User: What chemical problem does a binder face on this putative Xre family DNA-binding protein from Rhodococcus?

Expert: The site is mostly helical and mixes hydrocarbon side chains with charged ones. A binder has to cover the oily parts without stranding charges away from water or a partner. All structures and binding effects here are computed, not measured.

User: The target sequence is: METAPTARDLAVELGKRIRIERVERGMAQLELVKRTGLADSTIRRIEKGTRDASASQLHTIAGVFGMPLSQLIARAEDSIERQRESQDQ

The starting nanobody, numbered sequentially along its chain, is: EVQLAESGGGLVEPGGSLRLSCAASGRTFGIKVMGWGRQAPGKQRELVATITRLGGTIYVDSVKGRFTISRDNAKNTVYLQMNSLKPEDTAVYYCNAVFKDRSGYSYESWGQGTQVTVSS

In silico complex, binder last:
């Protein structure tokens, strides 16, 4: 089946985006754990993109960054689009 | 500007199914993300399911395996197939979109809502 694994791409890009947003705010991963109340292993796996985060988990993380979840997702989608454009050139 | 129109809500017995639709109109060119949120009485609105332009999906845990979001990019329409409905799924369901305007600024838009009631 040639259905692109777009859900996996999104999970990886969301993890990367979360790390970027956290680092830009000077926040250690443990601080994100404390602020979200999610398990340390959950945050670690979400940032690695090896766990599909639920909308509730992502909403909580986005709230720490002061943005709605839909905005965080849109930023991750922008990253996927930029990567695909670079590969075409 | 983007306008969102929901349809497909109604009354259904526990275990039943409904399919919600949301059509986007207006300046749909910049739509990045579409999805569904819901708000039960006395609760905050929660994002239930979202789908990106490239087909990536995210669900709240309580609906995984029961709800499926899909998207017809040609029609700028998003669907939510809701199976195995439970009384706790009762809520007003709102369509959601994130789009960029001409200046590159991101906006979030919500529809007017459609009532879903799961009851004996």
């Amino acid at each position: 089946m040639e259905t692109a694994p777009t859900a996996r791409d999104l999970a990886v890009e969301l993890g990367k985006r979360i790390r970027i947003e956290r680092v830009e705010r000077g926040m250690a991963q443990l601080e994100l754990v404390k602020r979200t109340g999610l398990a340390d292993s959950t945050i670690r796996r979400i940032e690695k993109g090896t766990r599909d985060a639920s909308a509730s988990q992502l909403h909580t993380i986005a709230g720490v960054f002061g943005m709605p979840l839909s905005q965080l997702i849109a930023r991750a989608e922008d990253s996927i689009e930029r990567q695909r454009e670079s590969q075409d050139q | 500007e983007v306008q969102l129109a929901e349809s497909g809500g109604g009354l259904v017995e526990p275990g039943g199914s409904l399919r919600l639709s949301c059509a986007a109109s207006g300046r749909t060119f910049g739509i990045k993300v579409m999805g569904w949120g819901r708000q039960a009485p006395g609760k905050q609105r929660e994002l239930v399911a979202t789908i990106t332009r490239l087909g990536g999906t995210i669900y709240v845990d309580s609906v995984k395996g029961r709800f499926t979001i899909s998207r017809d990019n040609a029609k700028n329409t998003v669907y939510l197939q809701m199976n195995s409905l439970k009384p706790e799924d009762t809520a007003v369901y709102y369509c959601n979109a994130v789009f960029k305007d001409r200046s590159g600024y991101s906006y979030e838009s919500w529809g007017q809502g459609t009532q879903v009631t799961v009851s004996s």

What happens with threonine in place of the binder's Val33, aspartate in place of Gly55 and serine in place of Gly56?

Expert: The predicted loss is large, and no reliable binding pose emerges. In the starting design, our reference, Val33 in CDR1 rests against target Ile73 and Ala74, while the CDR2 glycines make little contact. Added polarity or reduced loop flexibility could be responsible.

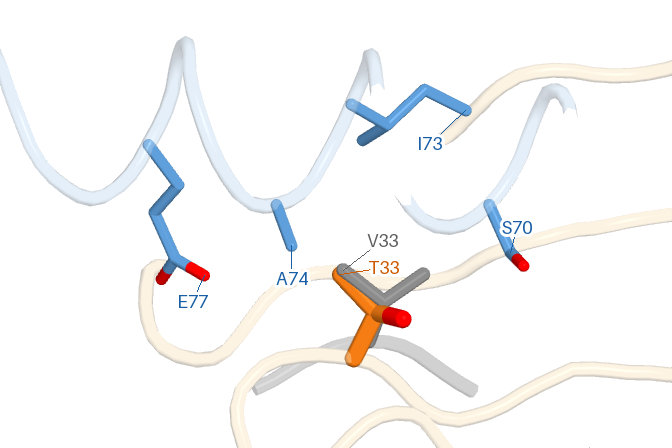
Threonine in place of Val33 near target Ile73 and Ala74, with the old side chain gray, the new one orange and target residues blue. Each close-up shows one of several predicted models, with close polar atoms joined by dashes; only those that persist from model to model count as bonds in the text.

User: And tyrosine in place of Ser106, in CDR3?

Expert: This is predicted to boost binding, and the variant becomes the reference. Serine only grazes target Gln71, whereas tyrosine lies against Gln71, Ala74 and Arg75 and hydrogen-bonds to Asp78. Binder Lys32 also settles against target Ala74 and Asp78. A ring tipped with a hydroxyl seems to suit this partly oily, partly charged patch.

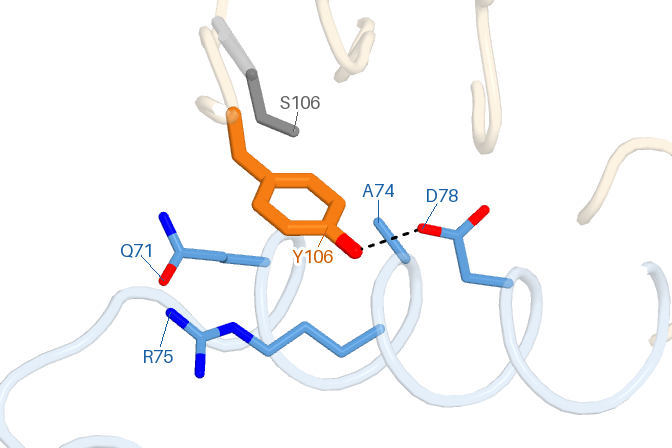
Tyrosine in place of Ser106, with target Gln71, Ala74, Arg75 and Asp78.

User: What about methionine in place of Lys32, valine in place of Thr50 and alanine in place of Gly56?

Expert: Predicted binding is essentially unchanged, so the reference stays. Methionine gives up lysine's salt bridges to target Asp78 and Glu81 but keeps nearby packing. In CDR2, valine meets target Ile73 as threonine does, and alanine reaches Leu10. Gains and losses may cancel.

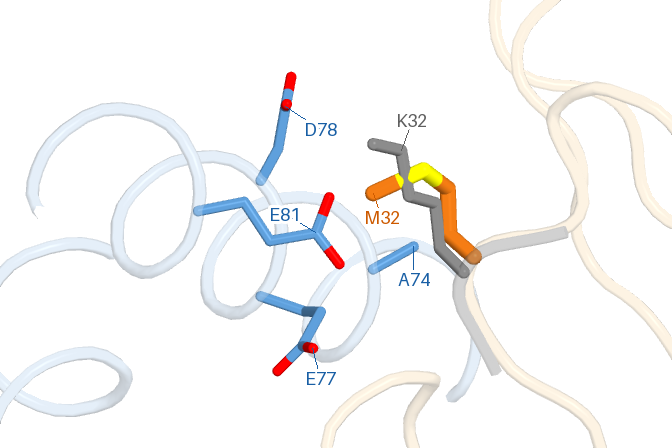
Methionine in place of Lys32, with target Ala74, Glu77, Asp78 and Glu81.

User: Leucine in place of Gly56, leucine in place of Tyr59 and valine in place of Tyr106?

Expert: Together they are predicted to diminish binding sharply. Leu56 gains target Pro5, Thr6 and Leu10, but CDR2 position 59 loses its backbone hydrogen bond to target Ala55. Val106 keeps only Gln71 of tyrosine's partners. Either loss might outweigh the new packing.

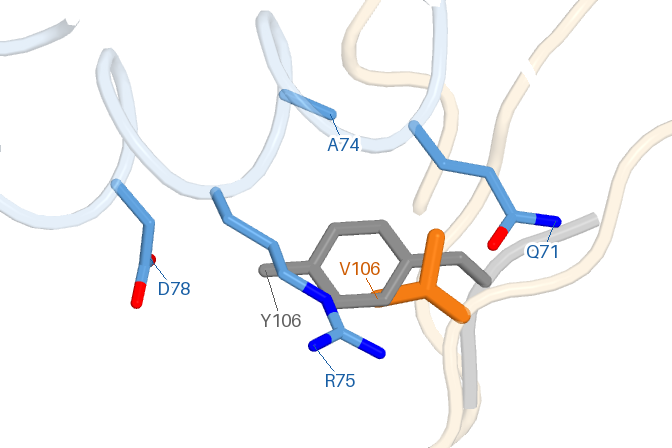
Valine in place of Tyr106, with target Gln71, Ala74, Arg75 and Asp78.

User: And threonine in place of Tyr106, alone?

Expert: The predicted effect is strongly negative. Threonine makes no lasting contact, and binder Lys32 stops packing against target Ala74 and Asp78. Threonine has a hydroxyl too, but apparently lacks the reach to bring it to Asp78.

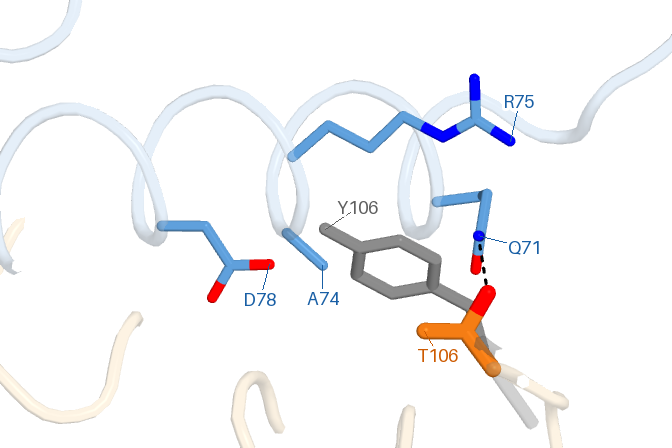
Threonine in place of Tyr106, with target Gln71, Ala74, Arg75 and Asp78.

User: How about asparagine in place of Gly56, arginine in place of Lys100 and serine in place of Tyr106?

Expert: By the model, this variant is far less likely to bind and has no dependable pose. It discards the tyrosine's contacts and alters CDR3's Lys100, which pairs with target Asp78 near the like-charged Arg82. The starting design docks with Ser106, so the other substitutions probably contribute.

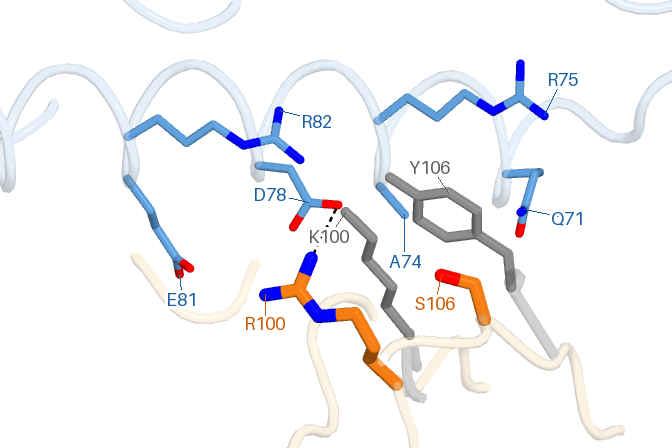
Serine in place of Tyr106 and arginine in place of Lys100, with target Asp78 and Arg82.

User: Within CDR2, lysine in place of Thr52, serine in place of Arg53 and arginine in place of Leu54?

Expert: A large predicted loss follows, with no trustworthy pose. In the reference, all three positions hydrogen-bond to target Glu77, and Arg53 forms a salt bridge with Glu81. Adding positive residues near acids is not enough, perhaps because these long side chains disturb the loop's fit.

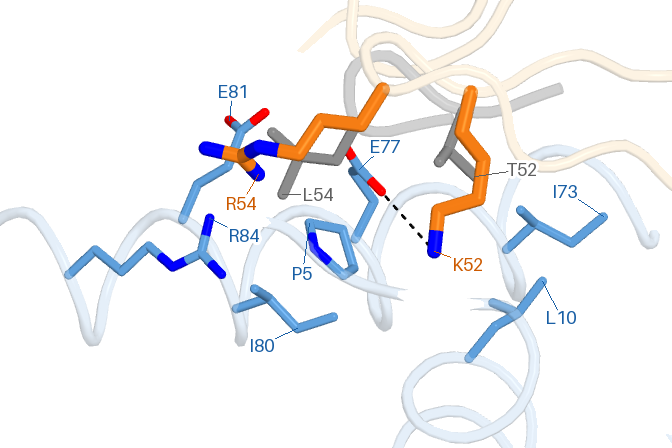
Arginine in place of Leu54 and lysine in place of Thr52, with target Leu10, Glu77 and Glu81.

User: Serine in place of Thr52, valine in place of Leu54 and glutamine in place of Val98?

Expert: These are predicted to diminish binding. Serine loses threonine's hydrogen bond to target Glu77, and valine trades packing along the Glu77 to Arg84 stretch for Pro5. In CDR3, Gln98 hydrogen-bonds to target Ser70 and the Gln71 backbone, which seemingly fails to compensate.

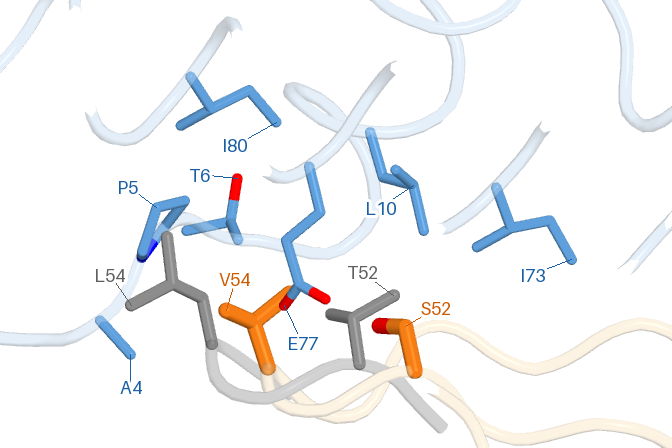
Valine in place of Leu54 and serine in place of Thr52, with target Pro5, Glu77 and Ile80.

User: Phenylalanine in place of Leu54, phenylalanine in place of Tyr59 and leucine in place of Val98?

Expert: The predicted effect is positive, making this the new reference. Phe54 lies against target Pro5 and Glu77, Phe59 retains the backbone bond to Ala55, and Leu98 covers Ser70 and Gln71 instead of Ser70 and Ala74. Binder Leu47, in the framework, also reaches target His59. Better nonpolar fit is plausible, but no single substitution can be credited.

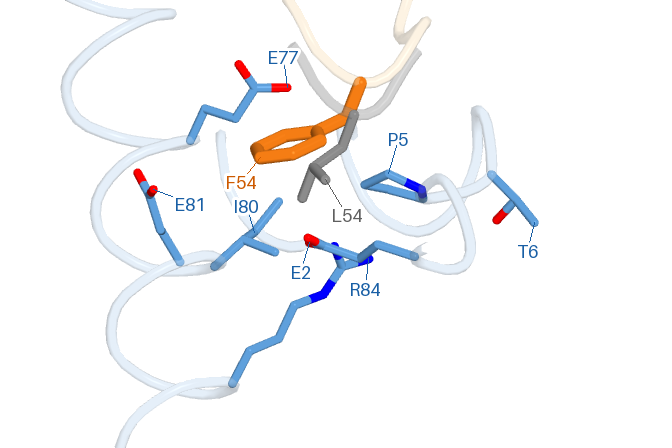
Phenylalanine in place of Leu54, with target Pro5, Glu77 and Glu81.

User: From there, leucine in place of Phe54, serine in place of Tyr106 and methionine in place of Glu108?

Expert: Predicted binding falls steeply. Leu54 still packs well, but Ser106 gives up nearly all of tyrosine's contacts. Met108, in CDR3, keeps target Pro68 while losing glutamate's hydrogen bond to Ser70. The CDR3 losses are the likelier cause.

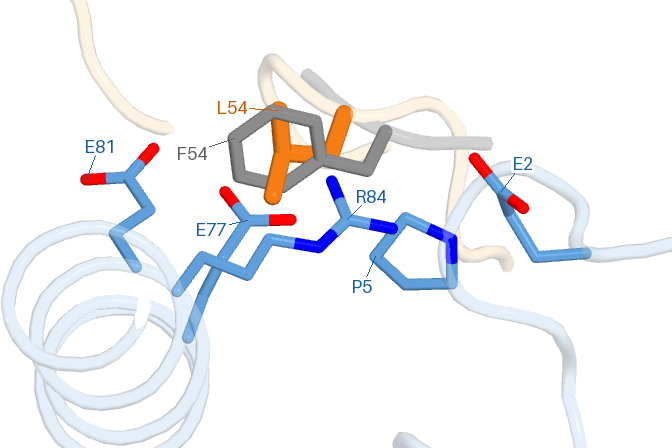
Leucine in place of Phe54, with target Pro5, Glu77 and Glu81.

User: Leucine in place of Val33, tyrosine in place of Gly56 and serine in place of Leu98?

Expert: The model makes this variant much less likely to bind. Leu33 keeps valine's partners, and Tyr56 reaches target Ala7 and Leu10. However, Ser98 exchanges packing on target Ser70 and Gln71 for a hydrogen bond to Ser70, and binder Leu47, Thr50 and Thr52 all lose contacts, suggesting a poorer overall fit.

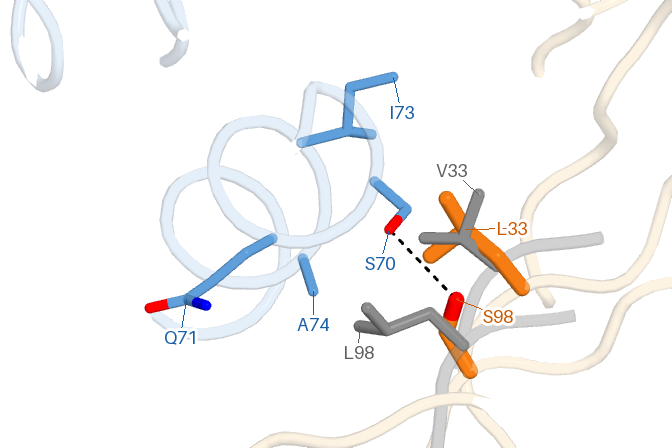
Leucine in place of Val33 and serine in place of Leu98, with target Ser70, Gln71 and Ile73.

User: Isoleucine in place of Val33, isoleucine in place of Thr57 and alanine in place of Tyr106?

Expert: The predicted loss is severe, leaving no credible pose. Val33 sits against target Ser70, Ile73 and Ala74, while Thr57 in CDR2 only brushes Leu10. Alanine cannot span tyrosine's patch, though the isoleucines may share the blame.

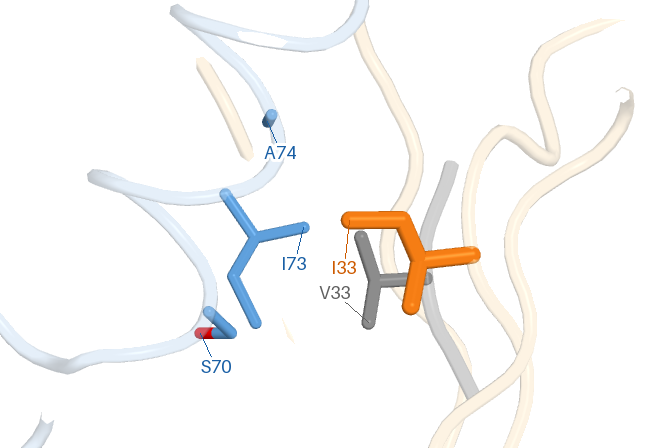
Isoleucine in place of Val33, with target Ser70, Ile73 and Ala74.

User: Tyrosine in place of Arg53, tyrosine in place of Phe59 and phenylalanine in place of Tyr106?

Expert: This combination is predicted to diminish binding greatly. Phe106 preserves the ring's packing but has no hydroxyl for target Asp78. Tyr53 makes a backbone bond to target Glu77 but forfeits the salt bridge with Glu81, while Tyr59 still bonds to Ala55. Both acids losing a partner is a plausible explanation.

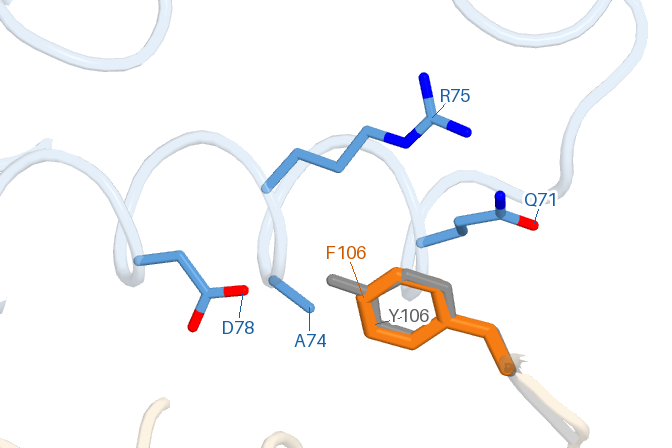
Phenylalanine in place of Tyr106, with target Gln71, Ala74, Arg75 and Asp78.

User: Isoleucine in place of Phe54, arginine in place of Phe59 and glutamine in place of Asn96?

Expert: The predicted effect is heavily negative. Ile54 trades target Pro5 for Ile80, Arg59 keeps the Ala55 bond, and CDR3 position 96 still only skims Ser70. These small shifts explain little, though binder Leu47, Thr50 and Ile58 also lose packing.

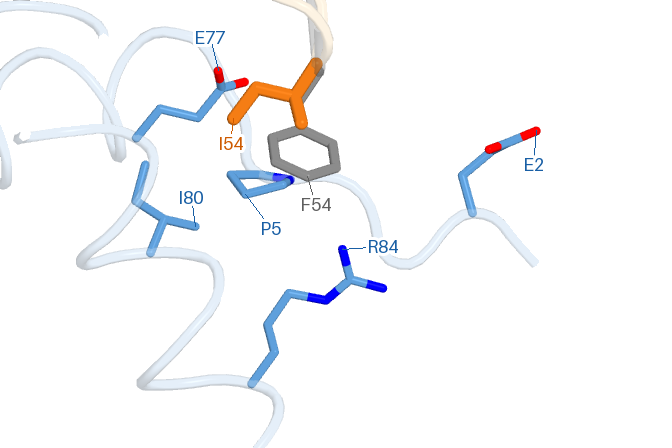
Isoleucine in place of Phe54, with target Pro5, Glu77 and Ile80.

User: Proline in place of Val33, tyrosine in place of Gly56 and threonine in place of Ile58?

Expert: They bring a major predicted loss. Pro33 keeps valine's contacts and Tyr56 adds target Ala7 and Leu10. But where Ile58 in CDR2 meets target Leu10, Ala55, Leu58 and Ile73, threonine retains only Ala55, and binder Phe59 loses its backbone bond. Threonine is probably too small and polar for this hydrophobic cluster.

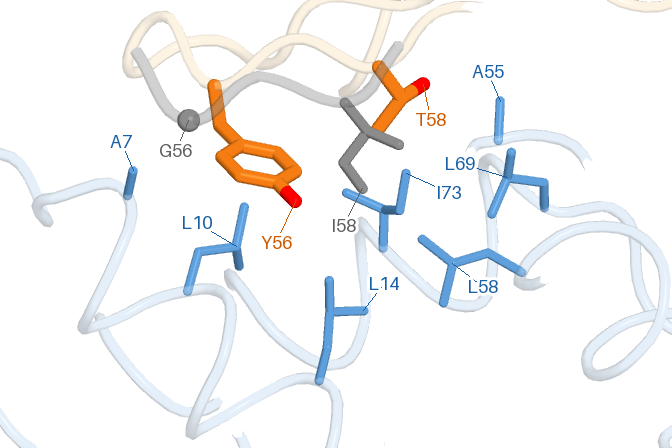
Threonine in place of Ile58 and tyrosine in place of Gly56, with target Leu10, Ala55, Leu58 and Ile73.

User: What about just leucine in place of Ile58?

Expert: This variant is less likely to bind, by the model. Leucine keeps target Leu58 and Ile73 but loses Leu10 and Ala55, and binder Thr50 parts from target Ile73. The two side chains are isomers, so shape appears to matter as well as hydrophobicity.

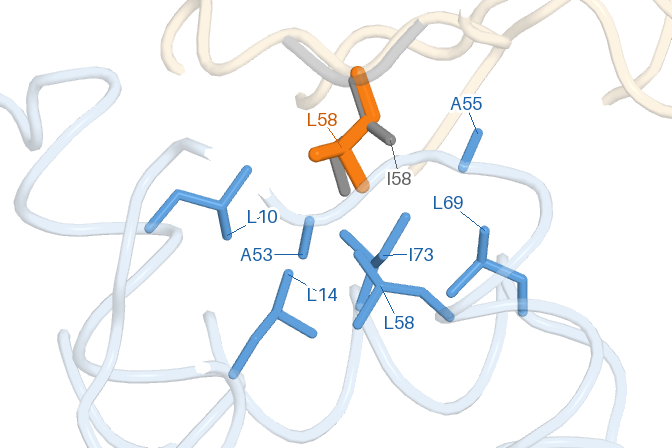
Leucine in place of Ile58, with target Leu10, Ala55, Leu58 and Ile73.

User: Tryptophan in place of Phe54, aspartate in place of Phe59 and tyrosine in place of Glu108?

Expert: A large loss is predicted. Trp54 adds target Ala4 and a hydrogen bond to Glu81, but Asp59 loses the backbone bond to Ala55, and Tyr108 gives up Pro68 and the bond to Ser70. Binder Leu47 also leaves target His59 and Leu69. The losses apparently outweigh tryptophan's extra reach.

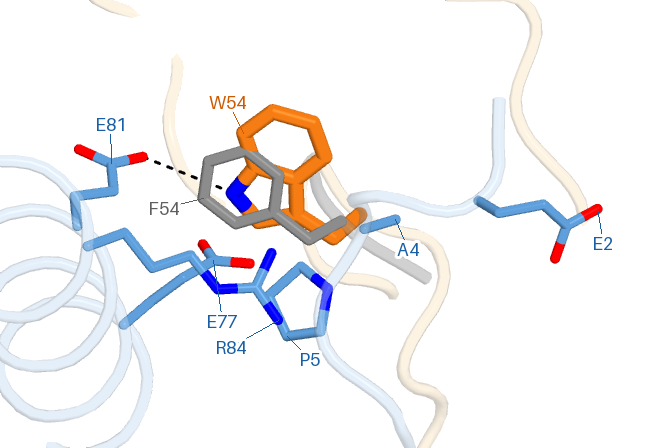
Tryptophan in place of Phe54, with target Ala4, Pro5, Glu77 and Glu81.

User: Threonine in place of Ile58, isoleucine in place of Leu98 and phenylalanine in place of Tyr106?

Expert: Binding is predicted to drop dramatically, and no convincing pose remains. The variant shrinks the side chain facing the hydrophobic cluster, reshapes the one over target Ser70 and Gln71, and removes the hydroxyl for Asp78. Their separate effects cannot be resolved.

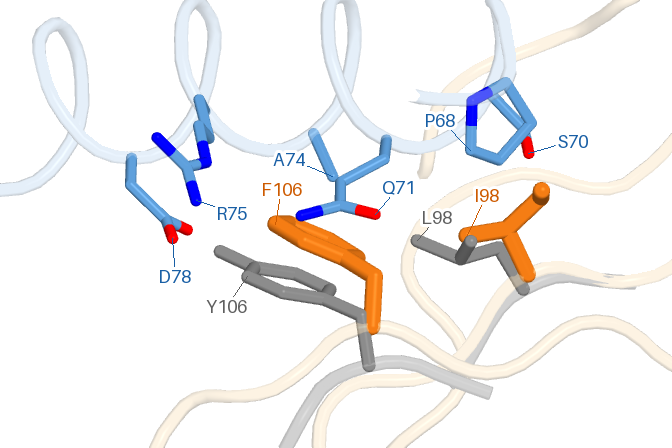
Phenylalanine in place of Tyr106 and isoleucine in place of Leu98, laid onto the reference pose, with target Ser70, Gln71 and Asp78.

User: Leucine in place of Thr50, leucine in place of Phe54 and phenylalanine in place of Gly56?

Expert: The result is a predicted gain, and this becomes the reference. Leu50 meets target Leu69 and Ser70 instead of Ile73, Leu54 adds Glu2 and Glu81, and Phe56 covers Pro5, Thr6 and Leu10, which glycine leaves largely bare. Binder Val33 and Leu47 lose some packing. Broader nonpolar coverage may explain the gain, which belongs to the three jointly.

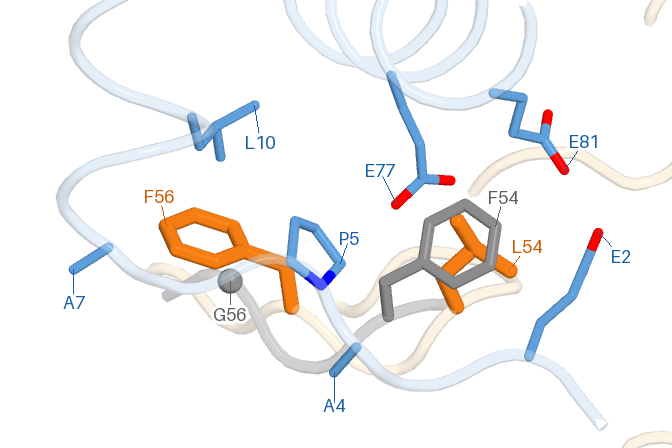
Leucine in place of Phe54 and phenylalanine in place of Gly56, with target Glu2, Pro5, Leu10 and Glu77.

User: Which design is best overall?

Expert: That last variant, which has a confidently modelled interface and a large predicted gain over the start. It carries Leu50, Phe56, Phe59, Leu98 and Tyr106, with position 54 back to leucine.

Its sequence is: EVQLAESGGGLVEPGGSLRLSCAASGRTFGIKVMGWGRQAPGKQRELVALITRLGFTIFVDSVKGRFTISRDNAKNTVYLQMNSLKPEDTAVYYCNALFKDRSGYYYESWGQGTQVTVSS

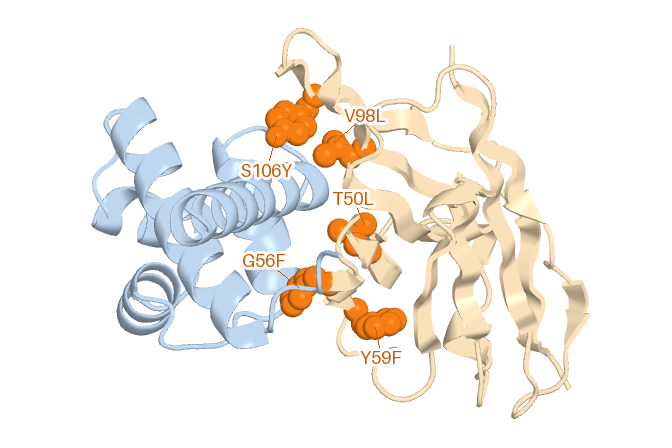
The final complex, target pale blue and binder pale orange, with side chains that differ from the start as orange spheres.

User: So what does this target want from a binder?

Expert: The predictions favor tyrosine at binder position 106, lying across target Gln71 and Arg75 and bonding to Asp78, and isoleucine at 58, against target Ala55 and Ile73. Single substitutions support both.

With less direct evidence, they favor nonpolar side chains at binder positions 50, 54, 56 and 98, covering the target around Pro5, Leu10 and Leu69 to Gln71. The best design also gives the target's acids partners: binder Thr52 for Glu77, Arg53 for Glu2 and Glu81, and Lys32 and Lys100 for Asp78, although Lys32 can be replaced in one combination without predicted cost.

The predictions argue against small residues at 106, leucine or threonine at 58, and combinations that strip these polar partners or break the backbone bond between binder position 59 and target Ala55. Extra bulk alone is no guarantee, since tyrosine at 56 and tryptophan at 54 add contacts in variants predicted to bind far less well.